Fitting a nanobody to the helical face of a phosphatase domain

The surface this nanobody covers is mostly helical, a mix of charged and hydrophobic side chains bordered by loops and the end of the chain. It belongs to a tyrosine specific protein phosphatases domain-containing protein from Alkalispirochaeta. Every structure and outcome here comes from computer prediction, with nothing measured at the bench.

Target sequence: MRNWNNKLFMDAMPGRYSPLDRWIAEIAENQIDIVVCLASDGEIRKKSPAYAALREKKQILTDQMRLPVGDRGVVLKELPIQDFAAPAADETDQFWLLATELARRIDEGFRVFIHCAAGIGRTGLLAVAVLMMTGMGRKEALEEISRAGSGPETSEQKSLLEAGSTL

Starting nanobody: QVQLQESGGGLVQAGGSLRLSCAASGSTSIAFYYDWDRQAPGKQRELVATIFKRGGALYADSVKGRFTISRDNAKNTVYLQMNSLKPEDTAVYYCNALIRTDDGRPSYYWGQGTQVTVSS

The two are predicted to dock like this:
Amino acid sequence: MRNWNNKLFMDAMPGRYSPLDRWIAEIAENQIDIVVCLASDGEIRKKSPAYAALREKKQILTDQMRLPVGDRGVVLKELPIQDFAAPAADETDQFWLLATELARRIDEGFRVFIHCAAGIGRTGLLAVAVLMMTGMGRKEALEEISRAGSGPETSEQKSLLEAGSTL
Amino acid sequence: QVQLQESGGGLVQAGGSLRLSCAASGSTSIAFYYDWDRQAPGKQRELVATIFKRGGALYADSVKGRFTISRDNAKNTVYLQMNSLKPEDTAVYYCNALIRTDDGRPSYYWGQGTQVTVSS
């Protein structure tokens, strides 16, 4: 897993380019508390059948969706974004609320893993937004996530981040 | 030392209204943003609303259209106007803020909470 400051982790879809069991081990090794999925169910079934099968075992505990990985399970957050796109116009508020919640969880000491399909564009988009919600400026957040190997790839993704800096 | 203090909670009938306040003390800096969270018994804390320095506001779907967040920067205070209250809105409501003090980087601060109880 690539990461920022050992708090915000980024990679491709679990089980896509390496065995799913390796990702499960990395979740435990990095003490990940929250997994954020930006890929649709259709993408997951197509690109990682092993991960799709694991997700069938998700369960609600204390009003939180959890995956049964590690000793305590991980909280699963979902916000599907179309590949090479920004969130739909009616999901923009949910996107920034998610980024704000994740920033606070990181400040509280929780560790967060974000993935899409490749772990670059959509993953980088949310990762930059999370750093912005810690009070970091947009340009600095872009540079930090770029060092971790991720970042927005489209003009729409970049424009969303510009709009967030004026909030 | 920055402190956040919530007030305005209480018991209200379903369909009623309450206005929560949260005053920030110990800093003259304007908060980057304020959040309101809530936590019902046996449930996880959830983000209810956020208001940014320039007045942009975000709401959880469960409260959109019923709750209004606002802020008064001169008083370092955030408000939550809660209308059309439902029993499922029963929770302890927490105020949070991201504030930069004169001597430091931005940091989160949170209050101790105020109880809101909505009877059916």

Residues are numbered sequentially along each chain, not by an antibody scheme. Each step alters the current lead, the best design so far, and is judged against it.

Step 1. The binder changes Phe32 to Leu in CDR1, Leu58 to Val in CDR2 and Pro106 to Phe in CDR3, and together these are predicted to be helpful. Leu32 brushes the target's Met132 and Gly135, where Phe had no steady partner. The shorter Val58 keeps target Asp93 and Leu97 but lets go of Trp96, while Phe106 rests against target Gly135, which Pro only grazed. Elsewhere, binder Asp35 gains a salt bridge to target Arg104, and binder Tyr59 and Lys64 reach target Asp93. No single change can take the credit, and all three enter the current lead.

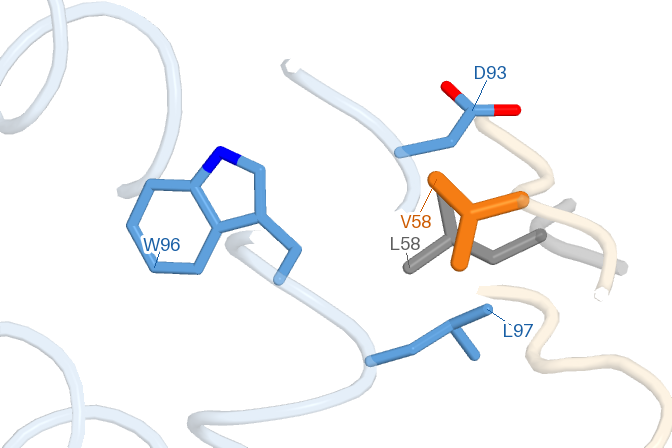
Binder Leu58 to Val beside target Asp93, Trp96 and Leu97, with the old side chain gray, the new one orange and target residues blue. These views use one predicted model apiece and draw its polar contacts as dashes; a bond that most other predictions lack is treated as absent in the text.

Step 2. Changing the binder's Asp35 to Arg in CDR1 is predicted to be very harmful. Asp35 forms a salt bridge with the target's Arg104, and with Arg in its place no reliable binding pose emerges. Setting a long, positive side chain opposite another probably turns attraction into repulsion. Asp stays.

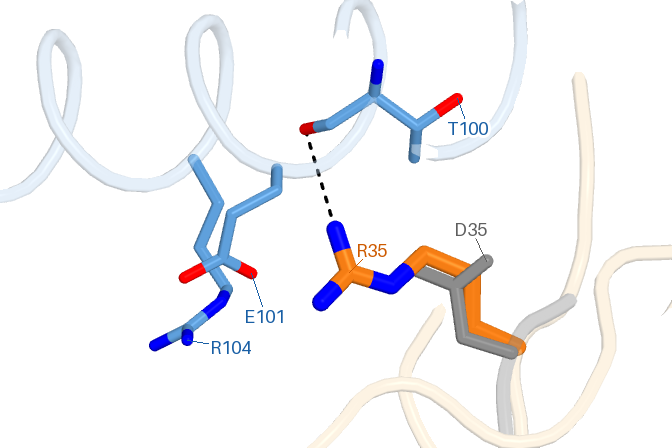
Binder Asp35 to Arg, with target Thr100, Glu101 and Arg104.

Step 3. Asp102 to Ser, in the binder's CDR3, is predicted to be harmless, with no real gain. Neither side chain holds a steady contact with the target, which likely explains the indifference. Binder Lys64 slips off target Asp93 at no evident cost, and the current lead is unchanged.

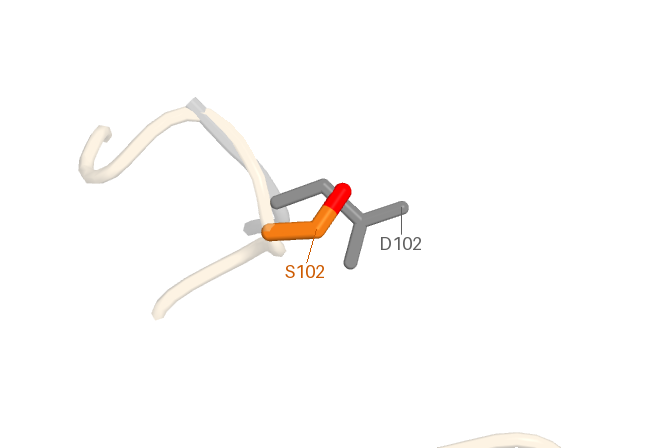
Binder Asp102 to Ser, with no target residue near enough to draw.

Step 4. The binder's Leu32 becomes Ser, and the prediction is that this is severely harmful. Leu only skims the target's Met132 and Gly135, yet the Ser variant cannot be placed on the target with confidence. Such light contacts do not explain the loss. A bulky hydrophobic residue here, like Leu or the original Phe, may support the shape of CDR1, and Leu is kept.

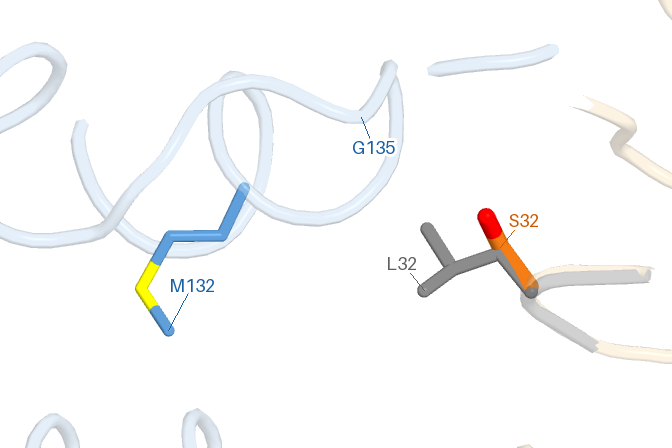
Binder Leu32 to Ser, overlaid on the earlier design's pose, with target Met132 and Gly135.

Step 5. Three binder changes arrive together, Phe52 to Trp and Arg54 to Gln in CDR2 and Leu98 to Ile in CDR3, and the set is predicted to be very harmful. In the current lead, Phe52 lies against target Met133 and Leu167, Arg54 against Leu167, and Leu98 against Thr134. The variant has no dependable pose. This step alone cannot apportion the blame, and all three changes are dropped.

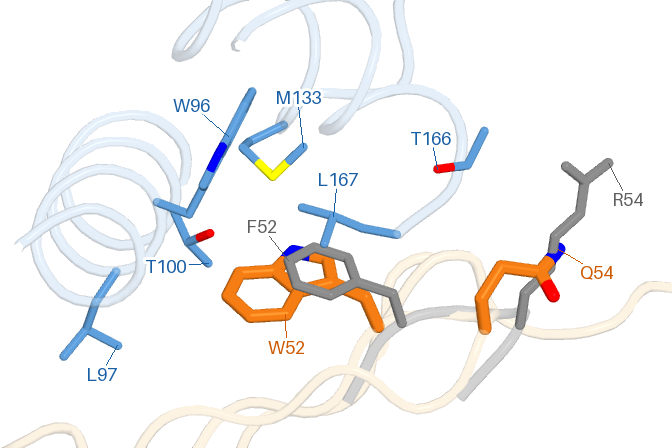
Binder Phe52 to Trp and Arg54 to Gln, with target Trp96, Leu97, Thr100, Met133, Thr166 and Leu167.

Step 6. On its own, the binder's Leu98 to Ile is predicted to be highly harmful. Leu sits against the target's Thr134, whereas Ile leaves the pose uncertain. The two are equal in size, but Ile branches right next to the backbone, which may crowd its neighbours. This change could account for the previous result by itself, so Trp52 and Gln54 remain unjudged. Leu98 stays.

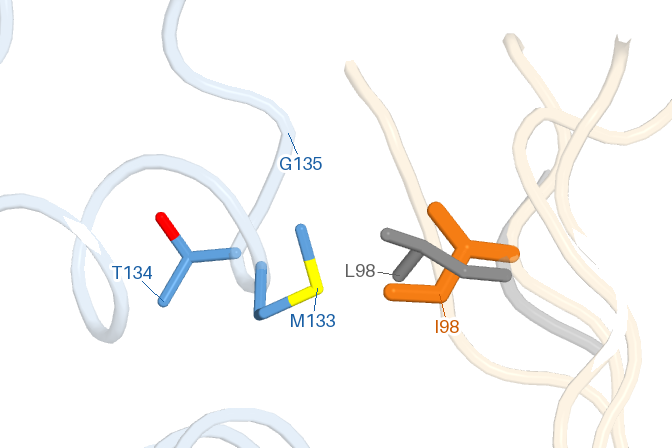
Binder Leu98 to Ile, with target Met133, Thr134 and Gly135.

Step 7. Tyr59 to Asn, in the binder's CDR2, is predicted to be harmful. The residue's backbone hydrogen bond moves from target Asp93 to Gln94. Binder Gln44 also loses a hydrogen bond to the backbone of target Thr62, and binder Lys64 leaves Asp93. Since position 59 bonds through its backbone, the ring may matter indirectly, by steadying this stretch of the nanobody. Tyr is retained.

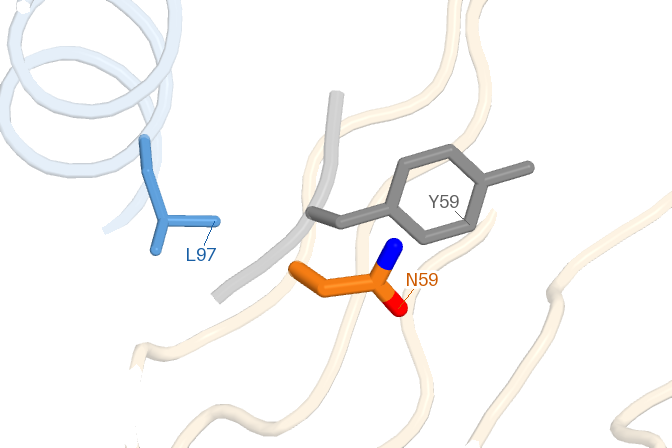
Binder Tyr59 to Asn, with target Leu97.

Step 8. Replacing Gly56 with Tyr in the binder's CDR2 is predicted to be helpful. Gly has no side chain and no lasting contact. Tyr hydrogen bonds to the target's Asp93 and nestles against Asp93, Trp96 and Leu167, so a ring with a polar tip seems well suited to this mixed patch. Binder Leu47 also gains contact with target Glu101. Although binder Tyr59 and Lys64 release Asp93 and Gln44 loses its bond to target Thr62, Tyr56 joins the current lead.

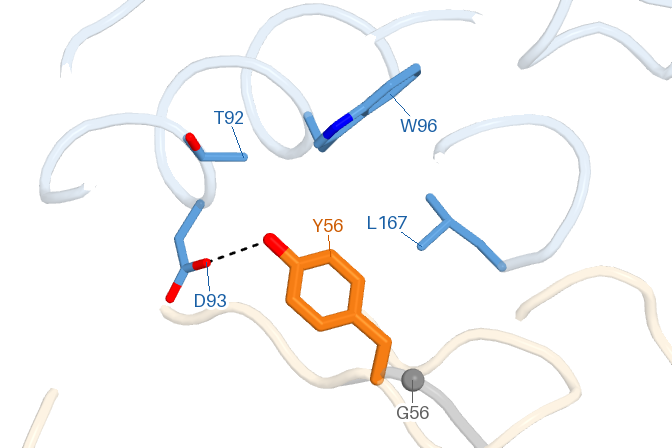
Binder Gly56 to Tyr, with target Thr92, Asp93, Trp96 and Leu167.

Step 9. In CDR1, the binder's Tyr33 gives way to Arg, a change predicted to be helpful. Both residues lean on target Thr100 and hydrogen bond to the backbone of target Met133, but Arg gives up the ring's packing against Met133. The contacts alone do not explain the gain, though a flexible, charged donor may suit that backbone better. Arg33 is carried forward.

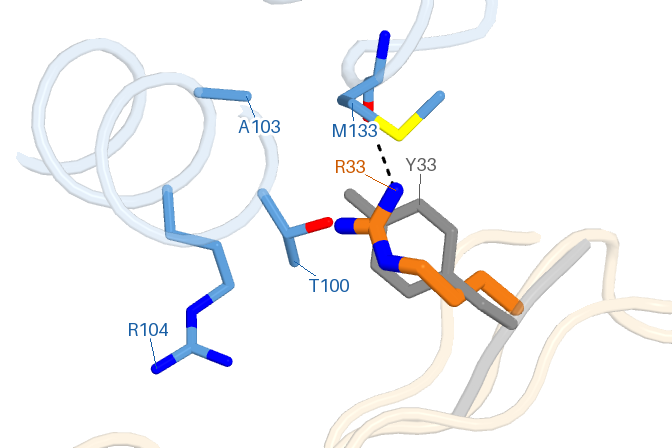
Binder Tyr33 to Arg, with target Thr100, Ala103, Arg104 and Met133.

Step 10. For Lys53 to Arg in the binder's CDR2, the predicted effect is harmless but no improvement. Both side chains are long and positive, and both merely graze the target's Leu167. The current lead keeps Lys.

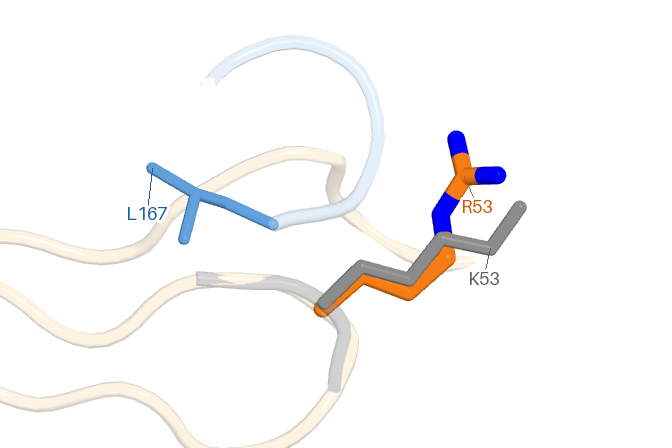
Binder Lys53 to Arg, with target Leu167.

Step 11. Turning the binder's Phe106 into Tyr is predicted to be harmless, leaving things about level. Either ring lies against the target's Gly135, and the added hydroxyl picks up no hydrogen bond. Phe stays.

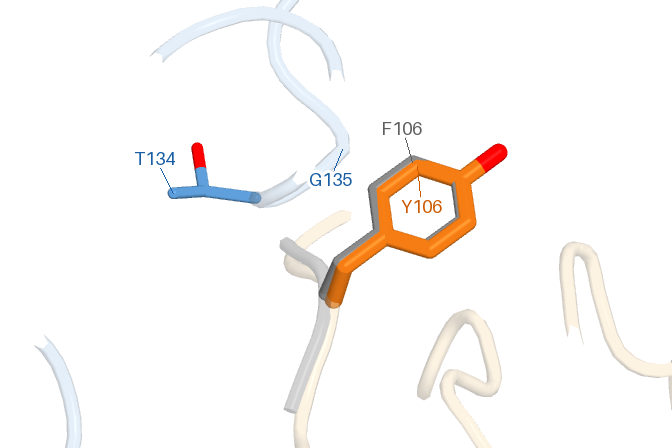
Binder Phe106 to Tyr, with target Thr134 and Gly135.

Step 12. The binder's Arg54 changes to Asp, which is predicted to be strongly harmful. In the current lead, Arg54 hydrogen bonds to the backbone of target Thr166 and lies along Leu167, while the short Asp hardly reaches either. Its negative charge may also be unwelcome near the target chain's acidic terminus. Binder Arg33, Arg45 and Leu47 lose contacts too, and a new salt bridge from binder Lys64 to target Asp93 does not compensate. Arg54 remains.

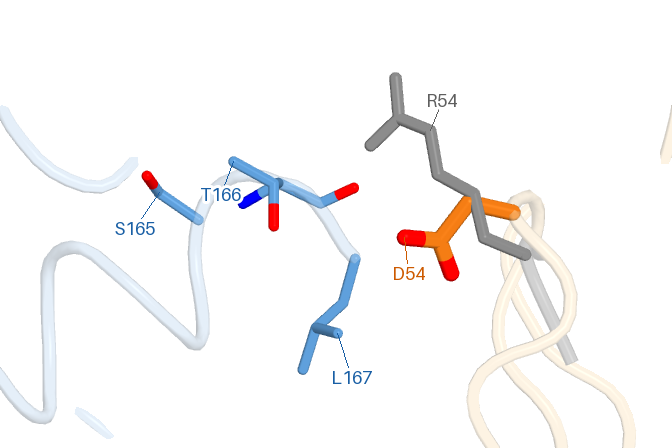
Binder Arg54 to Asp, with target Ser165, Thr166 and Leu167.

Step 13. Phe52 to Ile in the binder is predicted to be very harmful. The Phe ring spans the target's Met133 and Leu167, and with Ile no trustworthy pose is found. Being hydrophobic is apparently not enough, perhaps because the smaller, branched Ile cannot cover the same patch. Phe is kept.

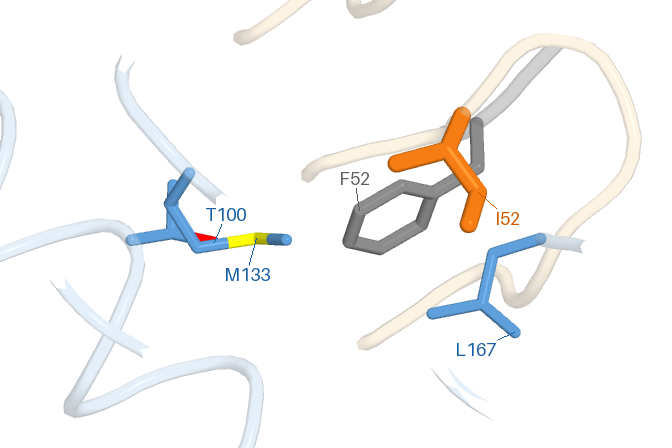
Binder Phe52 to Ile, overlaid on the earlier design's pose, with target Thr100, Met133 and Leu167.

Step 14. The binder takes Leu32 to Gly, Tyr56 to Asn and Leu98 to Tyr at once, a combination predicted to be severely harmful. Gly32 loses the light touch on target Gly135. Asn56 holds on to target Leu167 but gives up Asp93 and Trp96. Tyr98 still meets target Thr134 and adds a hydrogen bond to its backbone. Earlier steps make the losses at 32 and 56 plausible causes, but the effects cannot be separated, and none of the changes is kept.

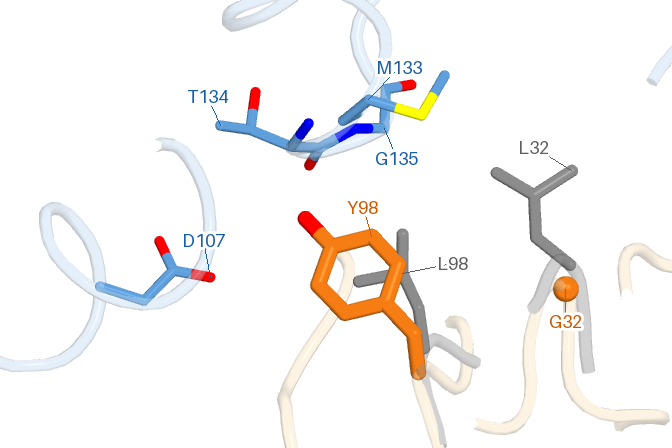
Binder Leu98 to Tyr and Leu32 to Gly, with target Asp107, Met133, Thr134 and Gly135.

Step 15. Changing the binder's Leu98 to Phe is predicted to be helpful. Leu contacts only the target's Thr134, while Phe extends over Gly135 as well. A flat ring can lie close to glycine, and it avoids the early branching of Ile, which may be why it fits. Binder Arg45, Leu47 and Tyr108 each shed a contact, but Phe98 enters the current lead.

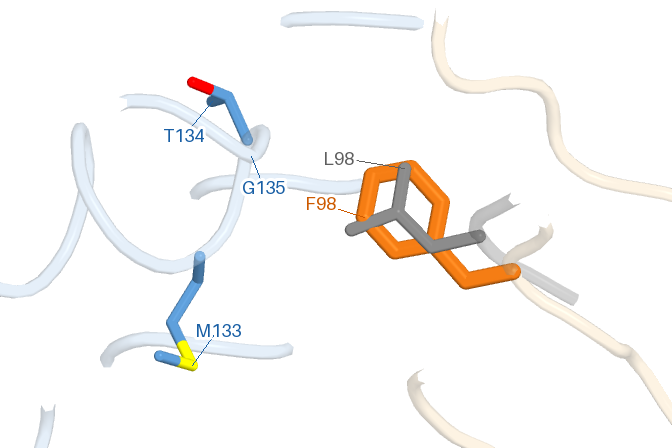
Binder Leu98 to Phe, with target Met133, Thr134 and Gly135.

Step 16. Binder Phe98 then becomes Tyr, and this is predicted to be harmful. Tyr keeps target Thr134 and hydrogen bonds to its backbone, but no longer covers Gly135, and binder Gln44 comes away from target Thr62. Accommodating the hydroxyl may shift the ring and cost more than the bond returns. Phe98 stays.

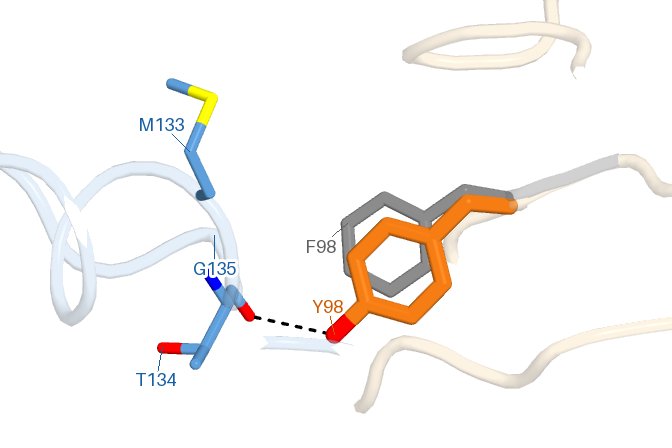
Binder Phe98 to Tyr, with target Met133, Thr134 and Gly135.

The best design overall is the one from step 15, carrying Leu32, Arg33, Tyr56, Val58, Phe98 and Phe106. It is predicted to bind far better than the starting nanobody, with a confidently modelled interface.

Final nanobody: QVQLQESGGGLVQAGGSLRLSCAASGSTSIALRYDWDRQAPGKQRELVATIFKRGYAVYADSVKGRFTISRDNAKNTVYLQMNSLKPEDTAVYYCNAFIRTDDGRFSYYWGQGTQVTVSS

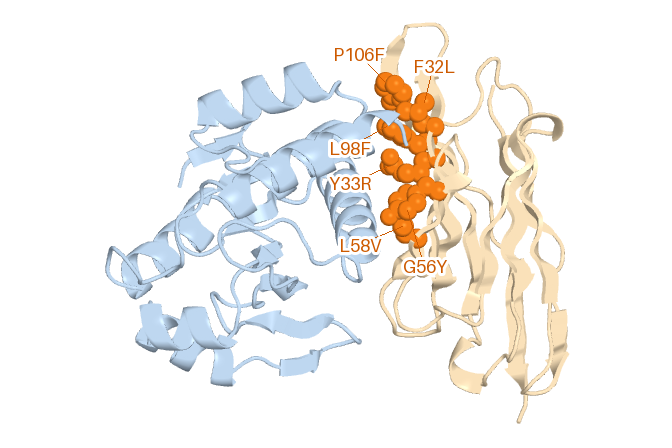
The whole final complex, with the target pale blue, the binder pale orange and side chains that differ from the start as orange spheres.

On this target, the predictions favor a binder that meets Arg104 with acidic side chains, here Asp35 and framework Asp37, and lays aromatic rings on the surfaces around it. Binder Phe52 covers target Met133 and Leu167, Phe98 covers Thr134 and Gly135, and Tyr56 covers Trp96 and Leu167 while bonding to Asp93. Arg is favored at binder position 33, bonding to the backbone of target Met133, and at 54, alongside target Leu167. The binder also does better keeping Leu32 and Tyr59, possibly for structural support, while positions 53, 102 and 106 tolerate the modest swaps tried.

The predictions argue against a positive charge at binder position 35, a short acid at 54, a small residue at 32 and Ile at 52 or 98. At 98, they prefer a plain Phe ring to Tyr, even though Tyr offers an extra hydrogen bond.